A largely helical surface that mixes greasy side chains with charged and polar ones poses a problem of exchange: a binder gains by shielding the greasy ones from water, but must compensate any polar group it buries. The target here, a DUF86 domain-containing protein from Actinomycetes, offered such a surface to a 114-residue nanobody. All structures and binding effects described here were computed, and none is an experimental finding.

Target sequence: MSRSVRDRLRDIQTAIGKVYEYRRSLVGPHADMALSAVLREIGVIGEAVNSLPEWATTQRSEIPWRQIAAMRNFLVHEYFNIDASVVEDVIVNDLDPLAVAVEAILANVGDSADPPDI

Starting nanobody: QVQLQESGGGLVQAGGSLRLSCAASGSIGSDDFMGWYRQAPGKQREFVAISLAQSGPVAGSVKGRFTISRDNAKNTVYLQMNSLEPEDTAVYYCNVFQGNVHYWGQGTQVTVSA

Here is the predicted structure of the unmutated complex.
């Protein structure tokens, strides 16, 4: 199955949106379930980032793309040490900047089914 | 193989500051996680901070007081600890997470007196 770079960038945007939705439940009676859902979406982000070509990610080299791609594995390993504060820091320090970067890259890719020749 | 050497621990009064350093031998790239954990007497080792490329999140118990930073040219991670409290007393361990394997330093003692 072939997916365009545009589709992969949009997958990242969608997964970040779901993290924002689930973050509201990281405190309270559903916190364990919300954390699991956030980790799942961080994994989706990581898979999509891994599938991005270098010409896309080098447009925003300030983003730690490879560490973001591996983030889910690290957080799962630290599951019992991770709380809402750590997830909030990941959102603010890593996912918010990633969302901005993805939007900018997506604007450069355009609406074509084929990726731009760069 | 990565080997880690912590420094900067010691005795400090409550409200004080310390800066821990951890130098790594071997190749550390921007893809590797470097971080800090601590273990207080009679407690399990707990997460303190993790650094992505240059900085990163800290545990909620130290948010606003501790800051992690990283100098990739020196293969060194730092933990700036401000407003120290007696509850911060622990052995602090440097950690590298590389290739799904954790590498640990020998630890440096931090003691915060009232």
């Amino acid at each position: 199955m072939s997916r365009s770079v545009r589709d992969r960038l949009r997958d990242i945007q969608t997964a970040i949106g779901k993290v924002y939705e689930y973050r509201r439940s990281l405190v309270g009676p559903h916190a364990d379930m919300a954390l699991s859902a956030v980790l799942r979406e961080i994994g989706v982000i990581g898979e999509a980032v891994n599938s991005l070509p270098e010409w896309a990610t080098t447009q925003r080299s300030e983003i730690p793309w490879r560490q973001i791609a591996a983030m889910r594995n690290f957080l799962v390993h630290e599951y019992f040490n991770i709380d809402a504060s750590v997830v909030e820091d990941v959102i603010v320090n890593d996912l918010d900047p990633l969302a901005v970067a993805v939007e900018a890259i997506l604007a450069n890719v355009g609406d074509s089914a084929d990726p731009p020749d760069i | 193989q990565v080997q880690l050497q912590e420094s900067g621990g010691g005795l400090v009064q409550a409200g004080g500051s310390l800066r821990l350093s951890c130098a790594a031998s071997g190749s550390i790239g921007s893809d590797d996680f470097m971080g800090w954990y601590r273990q207080a007497p009679g407690k399990q080792r707990e997460f303190v901070a993790i650094s992505l490329a240059q900085s990163g999140p800290v545990a909620g118990s130290v948010k606003g007081r501790f800051t992690i930073s990283r100098d990739n040219a020196k293969n060194t991670v730092y933990l700036q600890m401000n407003s120290l409290e007696p509850e911060d007393t622990a052995v602090y361990y440097c950690n590298v997470f590389q290739g799904n394997v954790h590498y640990w330093g020998q630890g440096t003692q931090v003691t915060v007196s009232a």

Residues are numbered sequentially along each chain, without an antibody numbering scheme. Each round mutated the best nanobody so far, the baseline, and was compared with it. Mutated residues always belong to the binder, and the partners they touch belong to the target.

Round 1 tested p.Phe97Trp/p.Asn100Asp/p.Val101Arg in the binding loop CDR3. Phe97 had packed on the target's Phe74, Asn100 had grazed Asn73, and Val101 had no steady partner. All told, the variant was predicted to bind more weakly, and the baseline stood. Trp97 reached His77 as well as Phe74, but neither new charged residue found a lasting contact. A wider ring evidently did not guarantee a gain, and the contacts left the loss unexplained.

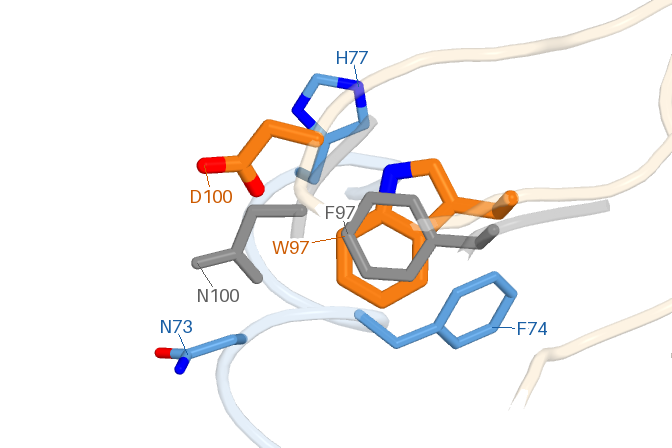
Close-up of p.Phe97Trp/p.Asn100Asp near target Asn73, Phe74 and His77, with old side chains gray, new ones orange and target residues blue. Dashes in these pictures mark polar contacts in a single prediction; the description keeps to bonds found in a majority of the models.

Round 2 tried p.Leu52Arg/p.Val58His/p.Phe97Tyr. In CDR2, Leu52 had packed on Pro64, Gln67 and Met71, with a backbone hydrogen bond to Gln67, while Val58 had a backbone bond to Asp89. Phe97 had rested on Phe74. Introducing these mutations sharply lowered the predicted affinity, and no reliable binding arrangement emerged. Making several hydrophobic side chains more polar at once may have cost too much.

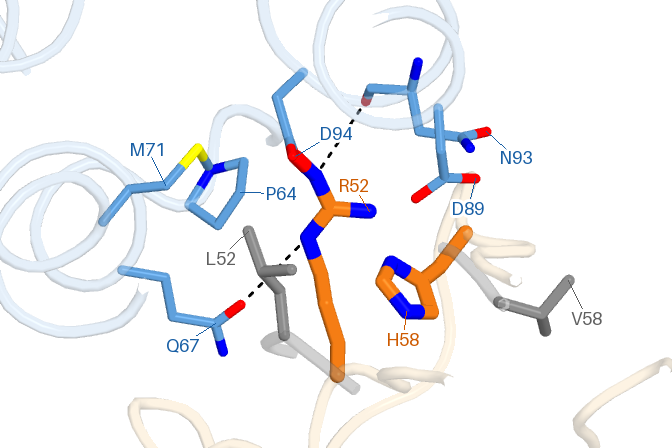
Close-up of p.Leu52Arg/p.Val58His with target Pro64, Gln67, Met71, Asp89 and Asp94.

Round 3 combined p.Asp31Trp/p.Phe33Tyr/p.Leu52Glu/p.Phe97Ala. In CDR1, Asp31 had formed a salt bridge with Arg66, and Phe33 had covered Gln67, Ala70, Met71 and Phe74. Leu52 and Phe97 had bordered that same patch. The predicted effect was strongly unfavorable for binding. The complex could not be modelled with confidence, perhaps because the changes removed nonpolar cover and placed a charge near Met71.

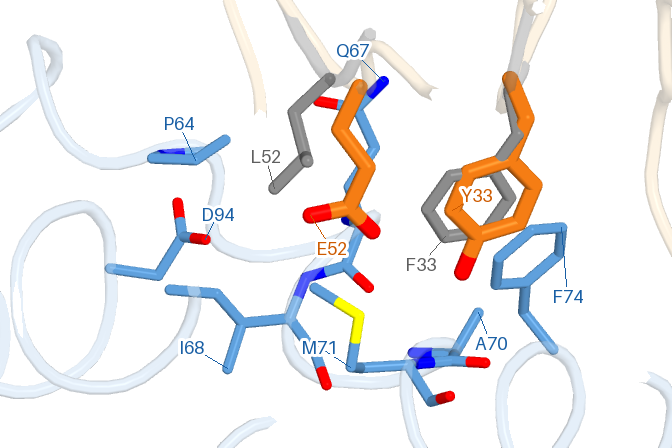
Close-up of p.Phe33Tyr/p.Leu52Glu, laid onto the earlier design's pose, with target Gln67, Ala70, Met71 and Phe74.

Round 4 made p.Ser30Gly/p.Leu52Tyr. Ser30 had a backbone hydrogen bond to Gln67, and Leu52 had lain against Pro64, Gln67 and Met71. Overall, the variant was predicted to bind about as well as the baseline, which was retained. Gly30 kept the bond, which needed no side chain. Tyr52 gave up Pro64 but still packed on Gln67 and Met71 and hydrogen-bonded to Asp94, plausibly an even trade.

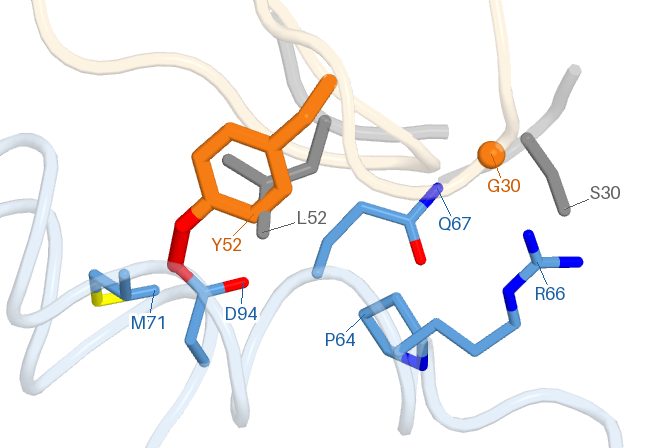
Close-up of p.Ser30Gly/p.Leu52Tyr with target Pro64, Arg66, Gln67, Met71 and Asp94.

Round 5 brought p.Ser30Tyr/p.Asp31Tyr/p.Leu52Glu/p.Asn100Leu. The old residues had touched, respectively, Gln67, Arg66, the patch around Met71 and, faintly, Asn73. Introducing the set greatly reduced the modelled affinity and left no trustworthy pose. Glu52 was again a suspect, since a carboxylate would suit neither Met71 nor the nearby Asp94, but it was never tested alone.

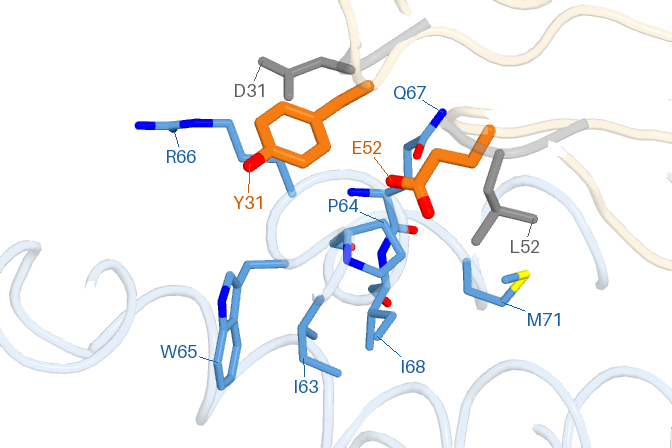
Close-up of p.Asp31Tyr/p.Leu52Glu, laid onto the earlier design's pose, with target Pro64, Arg66, Gln67 and Met71.

Round 6 examined p.Asp31Trp/p.Phe33Gln/p.Leu52Tyr, replacing the partner of Arg66, the ring spanning Gln67 to Phe74, and the leucine on Met71. The computed effect on binding was heavily unfavorable, and the nanobody's placement was uncertain. Because Tyr52 had been tolerated in round 4, the likelier causes were the bulky Trp31 or the loss of the Phe33 ring.

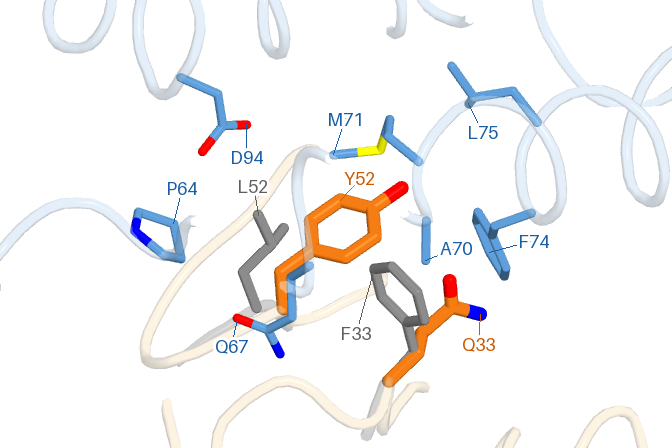
Close-up of p.Phe33Gln/p.Leu52Tyr, laid onto the earlier design's pose, with target Gln67, Ala70, Met71 and Phe74.

Round 7 tested p.Ser30Thr/p.His102Ser. Ser30 had bonded to Gln67 through the backbone, and His102, in CDR3, had only brushed His77 and Glu78. All told, the variant was expected to bind much as before, and the baseline stayed. Thr30 and Ser102 merely skimmed Gln67 and His77, and the binder's Asp31 lost its salt bridge to Arg66. That exposed ion pair apparently contributed little, as often happens where water competes for the charges.

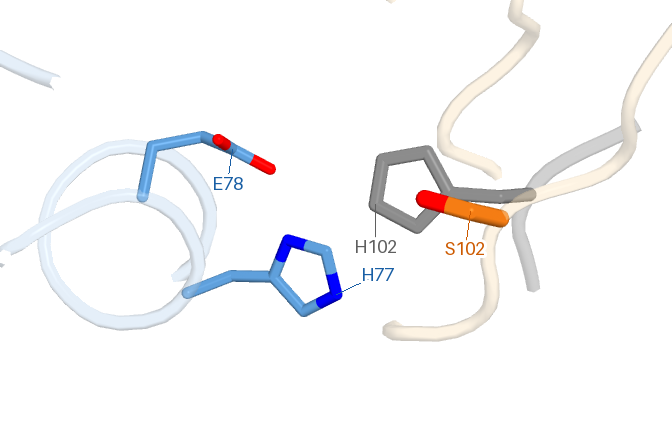
Close-up of p.His102Ser with target His77 and Glu78.

Round 8 paired p.Leu52Arg/p.Phe97Met, changing the leucine on Pro64, Gln67 and Met71 and the ring on Phe74. Introducing the pair lowered the predicted affinity, so it was dropped. Arg52 formed a salt bridge with Asp94 and Met97 packed on Asn73 and Phe74, but the binder's Val58 and Lys63 both let go of Asp89. The new ion pair may not have repaid those losses and the missing aromatic ring.

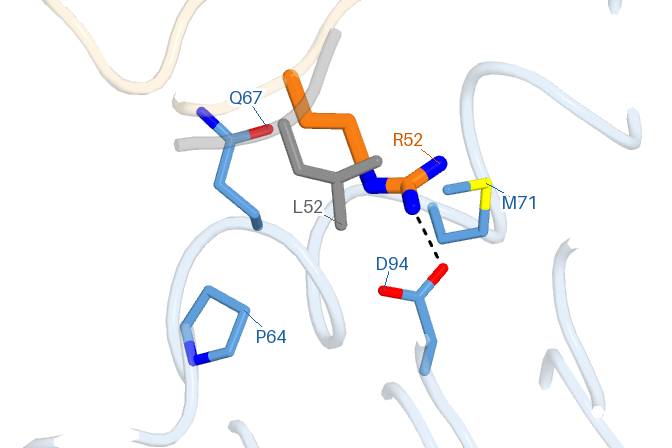
Close-up of p.Leu52Arg with target Pro64, Gln67, Met71 and Asp94.

Round 9 changed CDR2 with p.Ser51Val/p.Leu52Thr/p.Gln54Leu. Ser51 had grazed Gln67, Leu52 had packed on Pro64, Gln67 and Met71, and Gln54 had no steady contact. The predicted effect was favorable for binding, and this variant became the baseline. Val51 remained marginal, Thr52 packed on Gln67 and hydrogen-bonded to Asp94, and Leu54 settled against the target's Pro64 and Pro97. Proline rings offer nonpolar surface well suited to leucine, a plausible source of the gain, though the mutations were not separated.

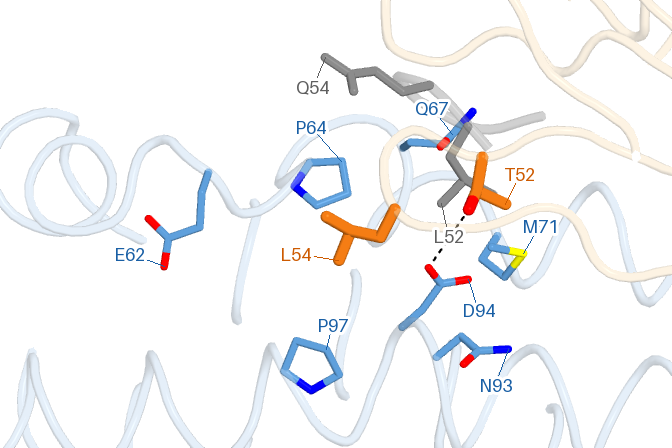
Close-up of p.Leu52Thr/p.Gln54Leu with target Pro64, Gln67, Met71, Asp94 and Pro97.

Round 10 applied p.Asp31Leu/p.Thr52Leu. Asp31 had paired with Arg66, while Thr52 had touched Gln67 and Asp94. Taken together, the variant was predicted to bind more strongly, and both mutations were carried forward. Leu31 made a backbone hydrogen bond to Arg66, and the binder's Asp32 took over the salt bridge. The restored Leu52 now packed on Met71 and Phe74, a different seat from its original one. The loop had probably shifted, letting the leucine cover more of the hydrophobic patch.

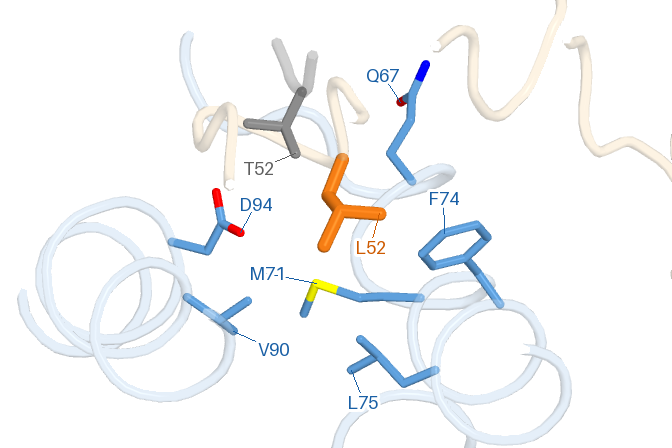
Close-up of p.Thr52Leu with target Gln67, Met71, Phe74, Leu75 and Asp94.

Round 11 tried p.Leu52Ile/p.Phe97Gly/p.Asn100Ile. In this baseline Leu52 had lain on Met71 and Phe74, Phe97 on Asn73, Phe74 and His77, and Asn100 on Asn73. Introducing these changes cut the predicted affinity severely. Ile52 kept the same partners, but Gly97 and Ile100 had no stable contact, and the binder's Phe33 came away from Gln67, Ala70 and Met71. Deleting the ring at 97 may have loosened the packing around it.

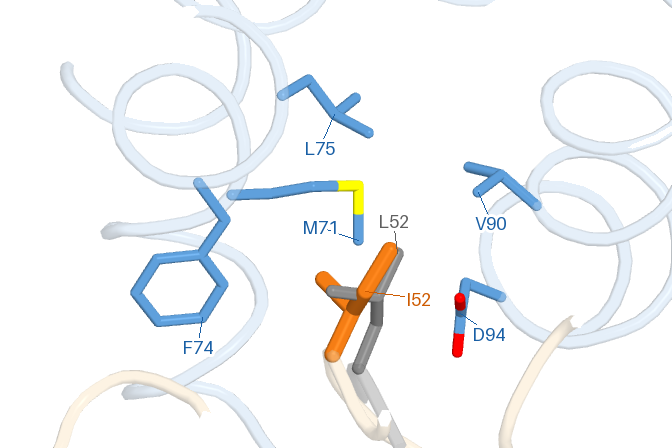
Close-up of p.Leu52Ile with target Met71, Phe74, Leu75, Val90 and Asp94.

Round 12 made p.Asp32Ser/p.Asn100Asp. Asp32 had held the salt bridge to Arg66, and Asn100 had packed on Asn73. The modelled effect was very unfavorable for binding, and the baseline held. Ser32 lost touch with the target, Asp100 only brushed Asn73 and His77, and the binder's Ser55 lost its hydrogen bonds to Asp94. Asp100 had also appeared in round 1, so its charge may have been unwelcome, but the blame could not be assigned to either mutation.

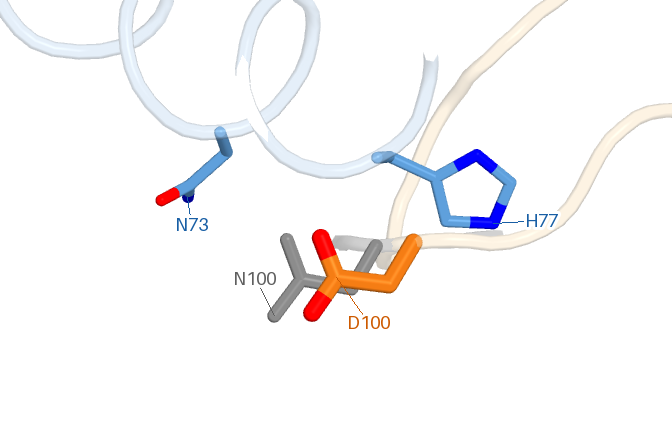
Close-up of p.Asn100Asp with target Asn73 and His77.

Round 13 tested p.Ile50Leu/p.Phe97Tyr. Both old residues, in CDR2 and CDR3, had packed on Phe74, with Phe97 also reaching Asn73 and His77. All told, the variant was predicted to bind far more weakly. Both replacements still met Phe74, but Tyr97 lost the other partners, and the binder's Ala53 left Gln67 and Ile68. A moved branch and an added hydroxyl are small changes, which suggested a close fit around Phe74.

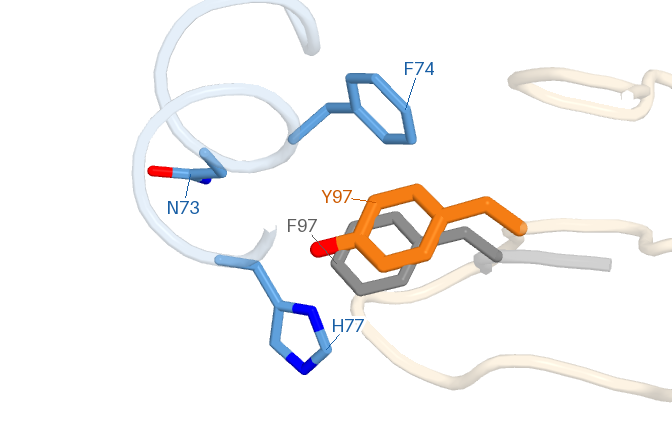
Close-up of p.Phe97Tyr with target Asn73, Phe74 and His77.

Round 14 combined p.Ser30Tyr/p.Asp32Tyr/p.Val51Ser/p.Leu52Met. Ser30 had grazed Arg66 and Asp32 had paired with it, Val51 had no steady partner, and Leu52 had covered Met71 and Phe74. Introducing the set raised the predicted affinity, making it the baseline. Tyr30 packed on Arg66, Tyr32 skimmed Gln67, and Ser51 stayed out of contact. Flexible Met52 extended to Leu75, while the binder's Leu31 gained packing on Arg66, Gln67 and Ala70. Arginine and glutamine have nonpolar stems, and covering them may have outweighed the lost salt bridge.

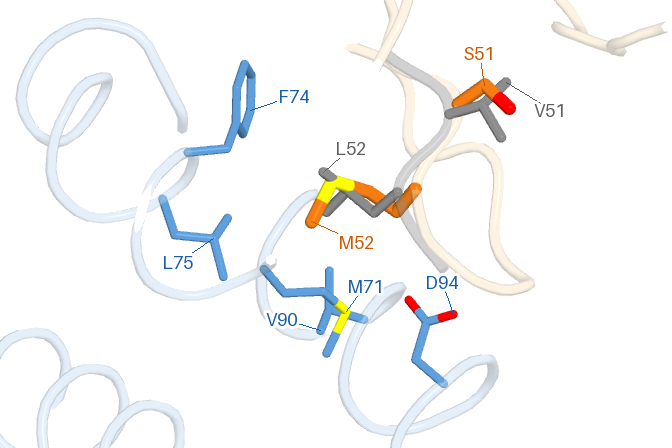
Close-up of p.Val51Ser/p.Leu52Met with target Met71, Phe74, Leu75 and Val90.

Round 15 examined p.Ile50Phe/p.Phe97Ile. Ile50 had touched Phe74, and Phe97 had touched Asn73, Phe74 and His77. The predicted effect was strongly unfavorable, with no dependable model of the complex. The swap left the nanobody's composition unchanged, so shape and placement presumably mattered here beyond hydrophobicity alone.

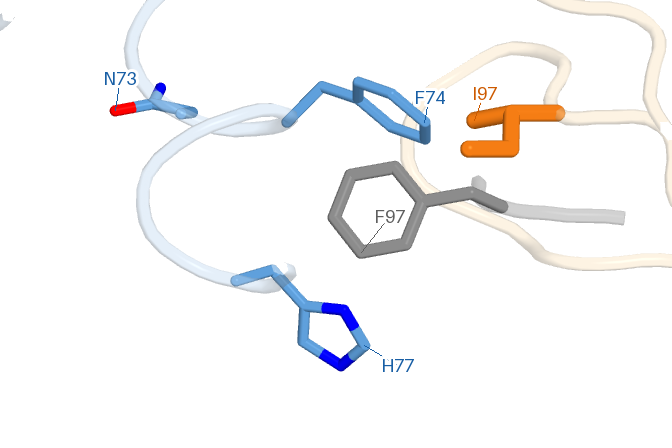
Close-up of p.Phe97Ile with target Asn73, Phe74 and His77.

Round 16 paired p.Met52Leu/p.His102Phe. Met52 had packed on Met71, Phe74 and Leu75, and His102 had by now formed hydrogen bonds to His77 and Glu78. On balance, the variant was computed to bind more strongly, and it replaced the baseline. Leu52 kept Met71 and Phe74, while Phe102 packed on Phe74, His77 and Glu78, and the binder's Tyr37 gained packing on Glu78. Another ring against Phe74 was the likelier benefit, although the accompanying leucine prevented a firm attribution.

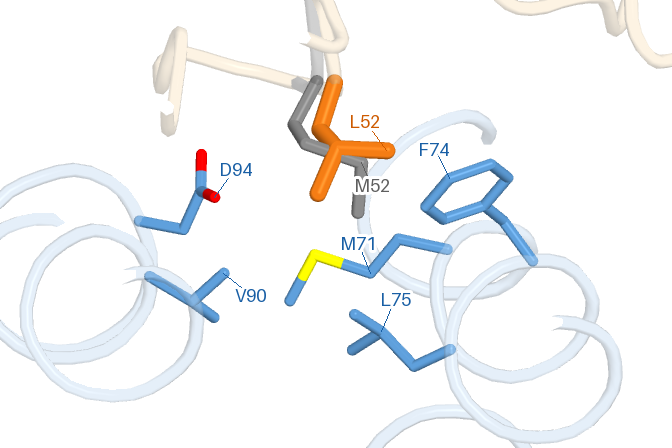
Close-up of p.Met52Leu with target Met71, Phe74, Leu75 and Val90.

Round 17 tried p.Leu31Gln/p.Pro57Phe. Leu31 had packed on Arg66 and Gln67, and Pro57, in CDR2, on Val86 and Asp89. Introducing the pair greatly lowered the expected affinity, and it was set aside. Gln31 bonded to the Arg66 backbone and Phe57 reached Phe74, Leu75 and Val86, but the binder's Val58 and Gly60 lost backbone hydrogen bonds to Ser85 and Asp83. Replacing a rigid proline with a bulky ring may have displaced that stretch of chain.

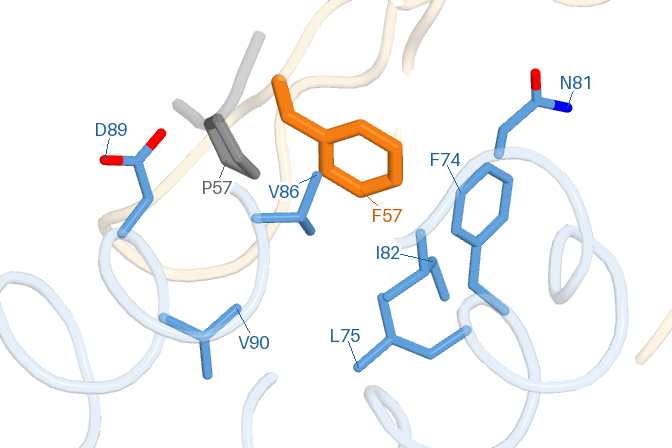
Close-up of p.Pro57Phe with target Phe74, Leu75, Val86 and Asp89.

Round 18 made p.Leu31Gly/p.Phe97Asn. Leu31 had covered Arg66 and Gln67, and Phe97 had covered Asn73, Phe74 and His77. The predicted effect on binding was again deeply unfavorable. Gly31 made only glancing contacts, Asn97 kept Phe74 alone, and the binder's framework residue Phe47 came off Phe74 and Val86. Both mutations removed nonpolar bulk, probably leaving the surfaces poorly matched.

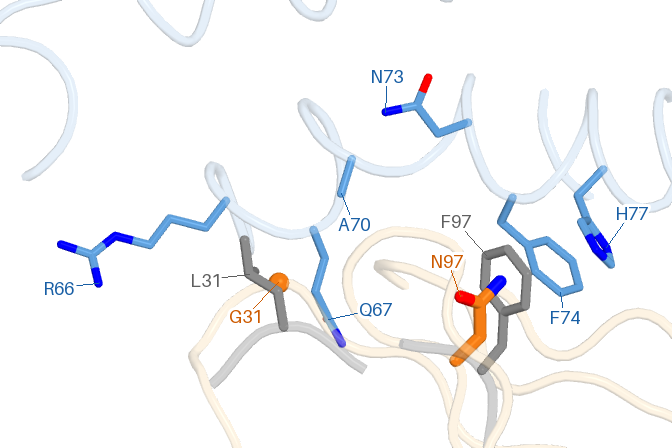
Close-up of p.Leu31Gly/p.Phe97Asn with target Arg66, Gln67, Ala70, Asn73, Phe74 and His77.

The best design overall was the round 16 variant, which had a confidently modelled interface and was predicted to bind far better than the starting nanobody. Its net changes were p.Ser30Tyr/p.Asp31Leu/p.Asp32Tyr/p.Gln54Leu/p.His102Phe, positions 51 and 52 having returned to their original residues.

Final nanobody: QVQLQESGGGLVQAGGSLRLSCAASGSIGYLYFMGWYRQAPGKQREFVAISLALSGPVAGSVKGRFTISRDNAKNTVYLQMNSLEPEDTAVYYCNVFQGNVFYWGQGTQVTVSA

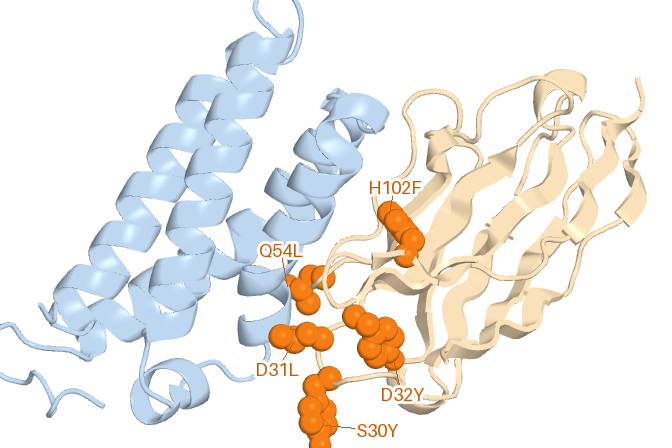
The whole final complex, with the target pale blue, the binder pale orange and side chains that differ from the start shown as orange spheres.

Above all, the predictions favored close nonpolar packing around the target's Phe74 and Met71. The binder's Phe47, Ile50, Leu52, Phe97 and Phe102 surrounded Phe74, while Phe33 and Leu52 covered Met71. Every variant that replaced Phe33, Ile50 or Phe97 fared worse, though always alongside other mutations. Position 52 was more forgiving, with leucine or methionine fitting well and charged residues appearing only in variants predicted to bind more weakly.

At the edges, the predictions favored leucine at binder position 31, against the target's Arg66 and Gln67, and at 54, against its Pro64 and Pro97. Tyr30 and Tyr32 were carried along but were not among the final design's main contacts. Polar anchoring came from the binder's Tyr37 to Glu78, and from the stretch between Leu54 and Gly60, including Pro57, which offered mostly backbone hydrogen bonds to the target's Asp83, Ser85, Asp89 and Asp94. The predictions argued against disturbing that stretch, shrinking or reshaping the side chains on Phe74, placing aspartate at binder position 100, or giving up hydrophobic fit for an exposed salt bridge.